The binder covers a mostly helical surface of DnaJ homolog subfamily C member 21 from Rhabditida, where hydrophobic side chains lie among charged residues and adjoining loops. The binder is a nanobody, numbered sequentially rather than by an antibody scheme. All structures and outcomes here are model predictions, not experimental measurements.

Target: MLLTFICSPNTFFLFEKYHRGGFEPKMTRREAAMILGLPATAKPNRIKEAHKRIMIANHPDRGGSPYLAAKINEAKDLLESSKS

Starting nanobody: QVQLVETGGGLVQAGGSLRLSCVASGGNFRILIAGWFRQAPGKERDFVAGIFVGVGRTYYQDSVKGRFTISRDNAKNTVYLQMNSLKPEDTAVYYCKAIVIDLDDLDNIYDVWGRGTLVTVSS

Modelled complex:
Amino acid sequence: MLLTFICSPNTFFLFEKYHRGGFEPKMTRREAAMILGLPATAKPNRIKEAHKRIMIANHPDRGGSPYLAAKINEAKDLLESSKS
Amino acid sequence: QVQLVETGGGLVQAGGSLRLSCVASGGNFRILIAGWFRQAPGKERDFVAGIFVGVGRTYYQDSVKGRFTISRDNAKNTVYLQMNSLKPEDTAVYYCKAIVIDLDDLDNIYDVWGRGTLVTVSS
Repeated sequence: MLLTFICSPNTFFLFEKYHRGGFEPKMTRREAAMILGLPATAKPNRIKEAHKRIMIANHPDRGGSPYLAAKINEAKDLLESSKS
Repeated sequence: QVQLVETGGGLVQAGGSLRLSCVASGGNFRILIAGWFRQAPGKERDFVAGIFVGVGRTYYQDSVKGRFTISRDNAKNTVYLQMNSLKPEDTAVYYCKAIVIDLDDLDNIYDVWGRGTLVTVSS
């Protein structure tokens, strides 16, 4: 009898997720809104305005980080693509 | 109006640990994003670690992954950098940066830097 608990498909998926270490899961709409300081139902003009202000604050001329810039842009794109 | 103050720098032997703190104060604000940067003598300032404070997502420069941990305590408006397994090449001035939103003027999003704290790792 094999020990079925050790390597079940669900345990493997959780183990893989846990062992991916420094890689982030895919951003959710809720996370994108929190990154931009907005409610999840924010209208497109609010999304653009918040994104613009945060990108100015994270601009390379002000010592901003390319790692953070990519995530700020991902947050904007996610919120704009998921309108409902 | 928000000011950042770093503490926790100092001299440590290779393999040792330090914990840096960055305390934010000066108004009614929320930190959206915080990060640690460092500048070694004769080098450009480099990103070390960042955190999206609301969700707690973290990002690290490859050279510090597994050794450094950024975290926050939102109740104290404080961001931390736990530095373990320190190497001489980690010697630098460490700066805290935050992107904040003014809770009394939600269009007011801006960045602020701390003055830096020196970390020296001896062999």

Every mutation is in the binder, and each trial is compared with the parent sequence, the best design so far.

## Trial 1: positions 50 and 109

Problem: What do G50S in CDR2 and I109F in CDR3 do?

Solution: They are predicted to destabilize the complex. F109 keeps isoleucine's contacts with target R53 and I54. S50 packs on target L68, which glycine only grazes, while binder F52 loses that leucine, suggesting competition for space.

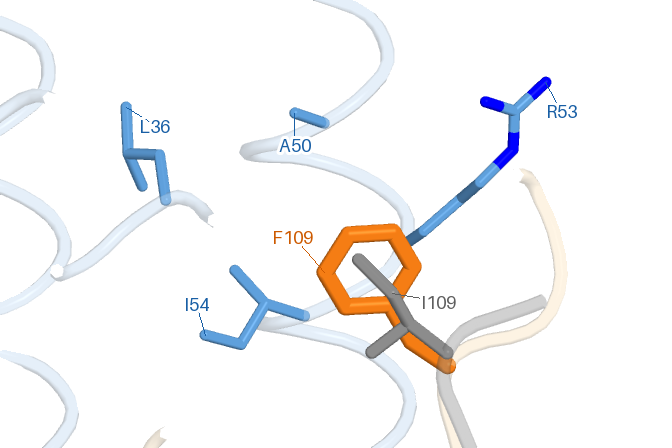
I109F beside target A50, R53 and I54, with the old side chain gray, the new one orange and target residues blue. Each close-up shows one of several predicted models, with close polar atoms joined by dashes; only those that persist from model to model count as bonds in the text.

## Trial 2: positions 32 and 99

Problem: How do L32I in CDR1 and I99M in CDR3 fare?

Solution: The predicted loss is large. In the parent sequence, L32 rests on target I54, and I99 on target A57 and N58. The variant cannot be placed reliably, so its contacts are unknown.

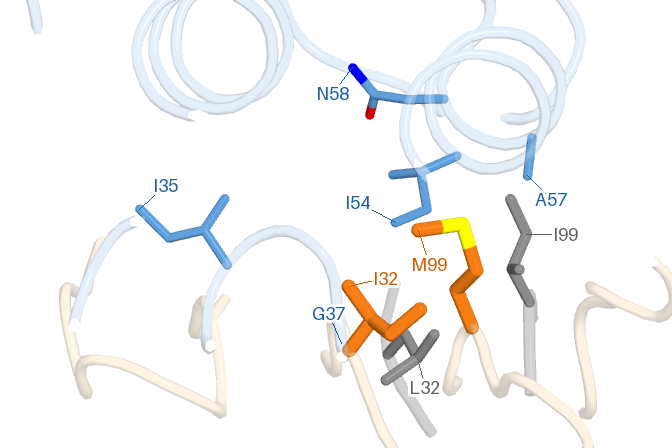
I99M and L32I near target I54, A57 and N58.

## Trial 3: positions 99 and 107

Problem: What if I99M accompanies D107F, also in CDR3?

Solution: This pair is expected to hurt badly, and again no dependable pose emerges. The parent's D107 hydrogen-bonds through its backbone to target R53, in charged surroundings that may suit phenylalanine poorly. I99M is a shared suspect, but is not tested alone.

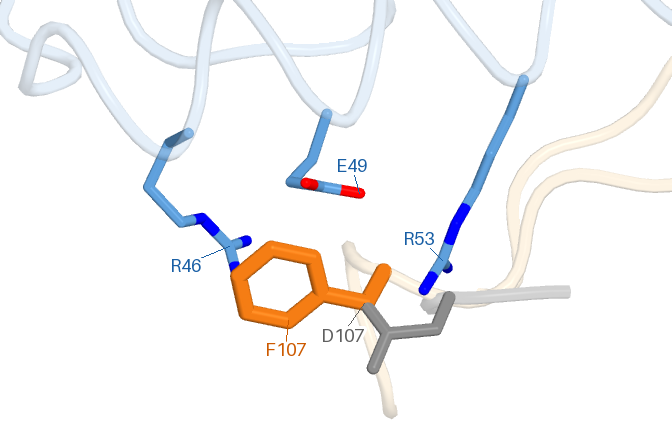
D107F near target R46, E49 and R53.

## Trial 4: positions 54 and 59

Problem: What comes of G54A and Y59M, both in CDR2?

Solution: A large predicted gain makes this the parent sequence. Alanine packs on target M34, which glycine hardly reaches. Methionine trades tyrosine's contacts with target E24 and K71 for Y67 and L68, plausibly better partners for a flexible hydrophobic chain. Either mutation could be responsible.

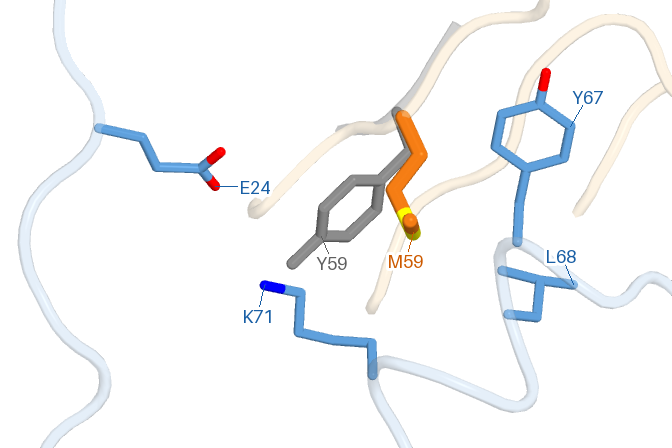
Y59M among target E24, Y67, L68 and K71.

## Trial 5: positions 31, 54 and 59

Problem: What follows from I31R in CDR1 with A54N and M59E?

Solution: The trio is predicted to stabilize the complex and is carried forward. E59 keeps the packing on target Y67 and L68 and adds a salt bridge to K71, perhaps outweighing repulsion from target E24. N54 still meets target M34, and neither residue at 31 makes steady contact. Binder F37 also gains target G63 and G64.

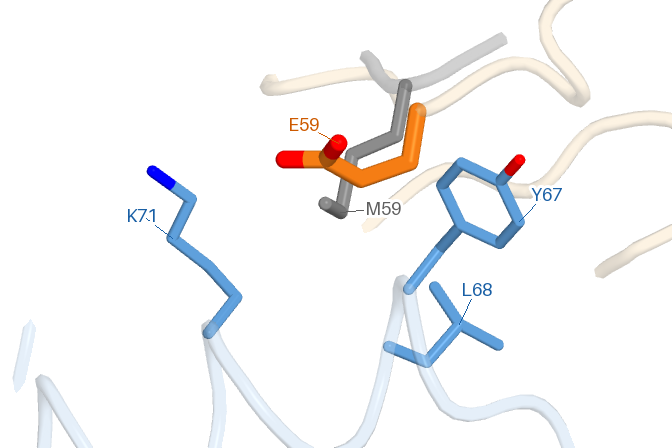
M59E beside target Y67, L68 and K71.

## Trial 6: positions 30, 31 and 59

Problem: How do R30S and R31I in CDR1 combine with E59Y?

Solution: The variant is far inferior by the score. Tyrosine hydrogen-bonds to target E24 but gives up the K71 salt bridge and L68 packing. S30 loses arginine's faint touch on target G37, position 31 stays out of contact, and binder F37 leaves target G63 and G64.

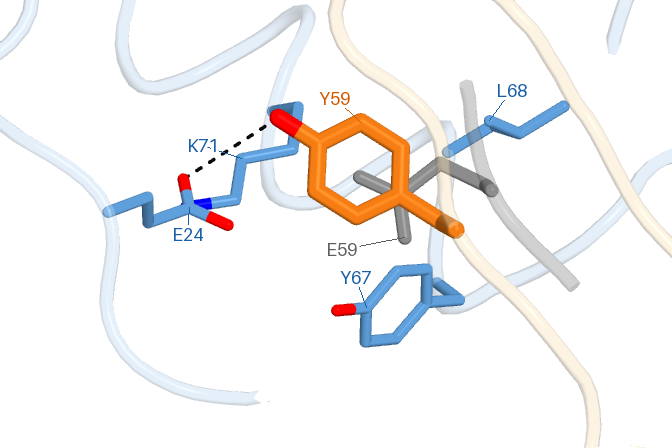
E59Y among target E24, Y67, L68 and K71.

## Trial 7: positions 30 and 59

Problem: What about R30S and E59Y with R31 retained?

Solution: A large predicted loss remains, so it does not require R31I. Y59 now packs only on target K71, and binder I33 loses target L68. Since position 30 contributes little contact, tyrosine seems the likelier cause.

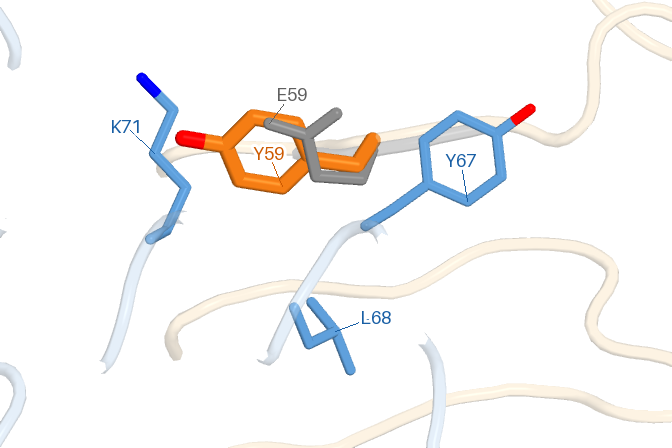
E59Y near target Y67, L68 and K71, with the old binder laid onto the new pose.

## Trial 8: positions 33 and 50

Problem: What happens with I33F in CDR1 and G50Q?

Solution: They are predicted to be strongly deleterious. F33 keeps target L68 but loses I72. Q50 hydrogen-bonds to the backbone of target Y67 and L68, yet binder F47 loses target S65 and L68. The added bulk may displace existing packing.

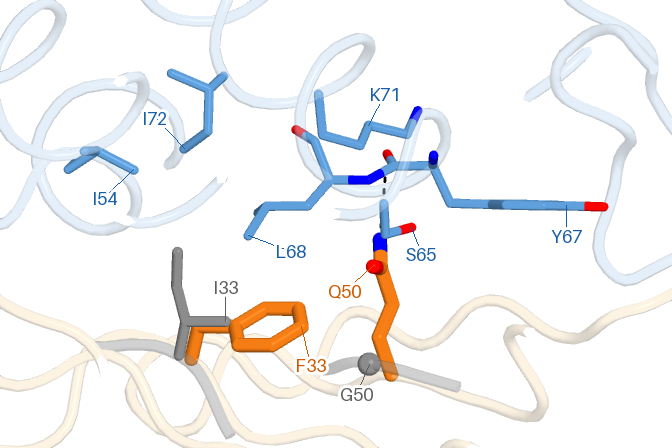
G50Q and I33F near target S65, Y67, L68 and I72.

## Trial 9: positions 32, 57 and 59

Problem: Where do L32I, R57I in CDR2 and E59Y lead?

Solution: They lead to a large predicted loss. R57 forms salt bridges with target E24 and E31 and hydrogen bonds to the backbone of P25 and K26. Isoleucine can do neither and makes no lasting contact. Y59 forfeits the bridge to target K71, while I32 preserves leucine's contacts.

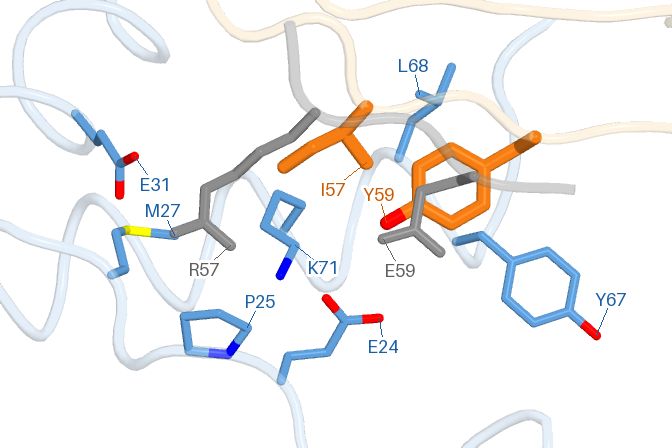
E59Y and R57I near target E24, P25, E31 and K71.

## Trial 10: positions 30 and 111

Problem: What is the effect of R30N with D111G in CDR3?

Solution: The pair is inferior by the score. Glycine removes the salt bridge to target R62 and most of the packing on A57. That probably matters more than N30 losing a marginal contact with target G37.

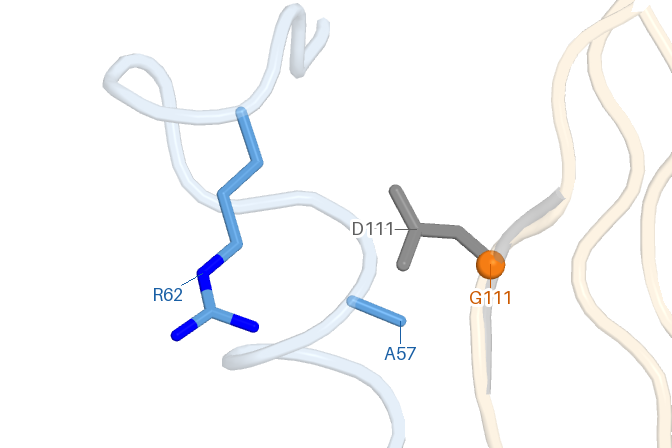
D111G beside target A57 and R62.

## Trial 11: positions 99, 110 and 111

Problem: How does CDR3 respond to I99L, Y110R and D111N?

Solution: These are predicted to destabilize the complex severely, leaving no trustworthy pose. Leucine reshapes the side chain that meets target A57 and N58, and arginine replaces a tyrosine that only brushes A57. Losing D111's charge while adding a positive one may be unfavorable near target R62.

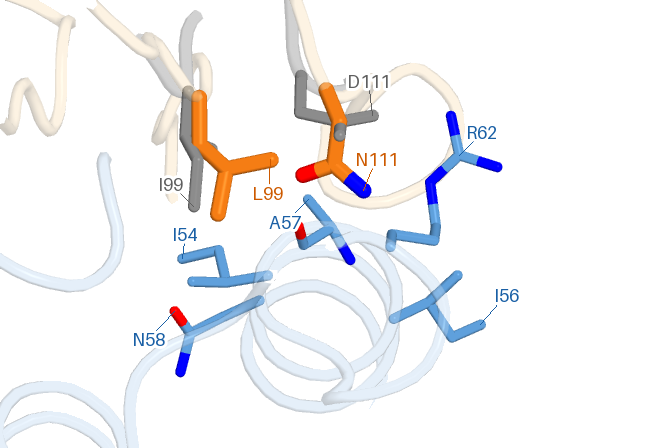
I99L and D111N near target A57, N58 and R62, with the variant laid onto the earlier design's pose.

## Trial 12: positions 28 and 34

Problem: What do N28T and A34M in CDR1 bring?

Solution: They are predicted to be beneficial, and the variant becomes the parent sequence. Neither position steadily contacts the target before or after, so the effect may be indirect, through loop shape. Binder R30 gains a hydrogen bond to the backbone of target G37, and binder I101 packs on that glycine. Binder N54 loosens from target M34.

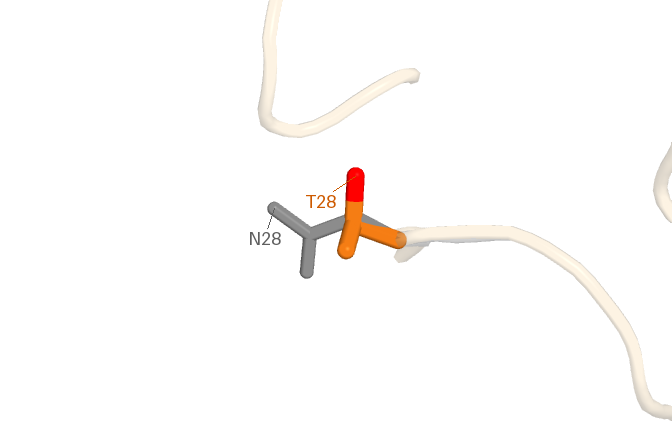
N28T, with no target residue close enough to be drawn.

## Trial 13: positions 30, 52 and 109

Problem: What results from R30Y, F52M in CDR2 and I109D?

Solution: The result is a large predicted loss. Y30 drops the bond to target G37. M52 keeps target I35 and K71 but loses L68 and I72, which the aromatic ring also spans. D109 loses target I54 and scarcely meets R53. Any of these could contribute.

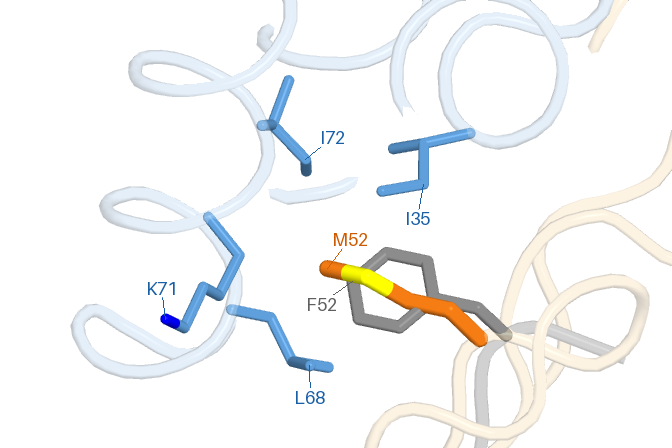
F52M among target I35, L68, K71 and I72.

## Trial 14: positions 54 and 59

Problem: How does N54L pair with E59Y?

Solution: The combination is far inferior by the score. Leucine packs on target M34, but tyrosine exchanges Y67 and L68 for K71, and binder I33 loses target L68. This parent's E59 already lacks the K71 salt bridge, so tyrosine's fit may matter more than charge.

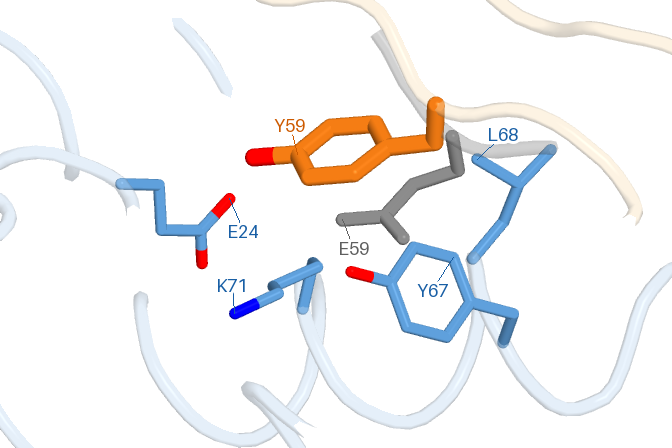
E59Y beside target E24, Y67, L68 and K71.

## Trial 15: positions 30, 32 and 109

Problem: What do R30Y, L32K and I109L do together?

Solution: They are expected to hurt greatly. K32 keeps target I54 and bonds to the backbone of I35, but both it and Y30 lose target G37. L109 loses target R53, and binder I33 leaves target L68 and I72. The new contacts apparently cannot repay that packing.

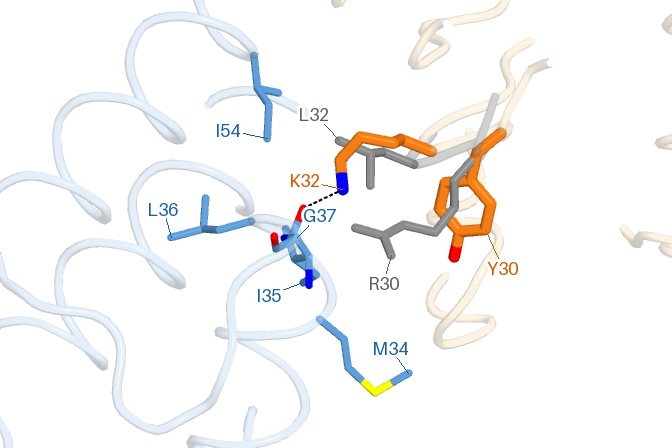
L32K and R30Y near target I35, G37 and I54.

## Trial 16: positions 50 and 99

Problem: What follows from G50V and I99V?

Solution: Together they are predicted to be strongly deleterious. The shorter V99 keeps target A57 but loses N58. V50 packs on target L68, while binder F47 loses that residue and F52 loses target I72, again suggesting crowding at position 50.

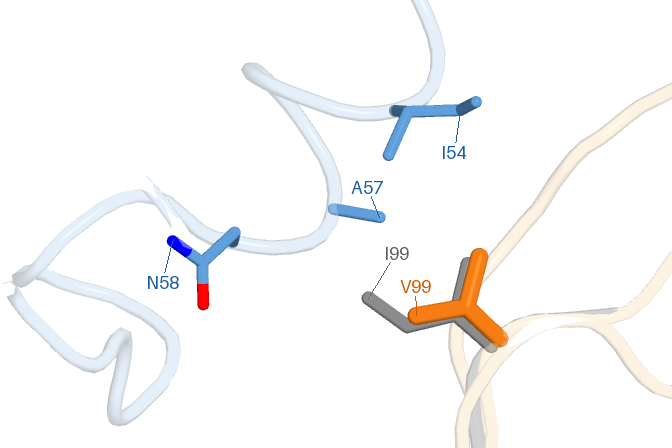
I99V near target I54, A57 and N58.

## What the target wants

The best design comes from trial 12 and carries N28T, I31R, A34M, G54N and Y59E. It is far superior to the start by the score, with a confidently predicted interface.

Final nanobody: QVQLVETGGGLVQAGGSLRLSCVASGGTFRRLIMGWFRQAPGKERDFVAGIFVNVGRTEYQDSVKGRFTISRDNAKNTVYLQMNSLKPEDTAVYYCKAIVIDLDDLDNIYDVWGRGTLVTVSS

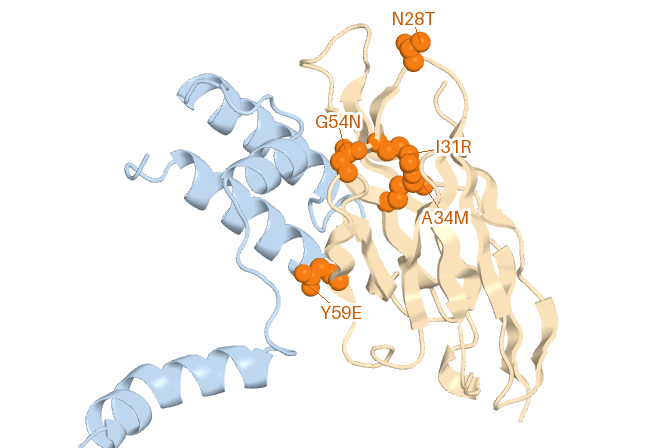
The final complex, with the target pale blue, the binder pale orange and side chains that differ from the start as orange spheres.

The predictions favor a hydrophobic center: binder I33 and F52 on target L68 and I72, L32 and I109 on target I54, and I99 on target A57 and N58. Framework F37, F47 and W113 cover the target's G63 to S65 loop.

Around that center, they favor complementary polar groups: binder R57 for target E24 and E31, D111 for target R62, and R30 and K97 for target backbone. At binder position 59, they prefer glutamate or methionine lying along target Y67 and L68.

They disfavor returning to tyrosine at 59, adding a side chain at G50, replacing I99, putting charge at 32 or 109, and removing it at 57 or 111. Every trial combines mutations, so these preferences are inferred from patterns rather than isolated effects.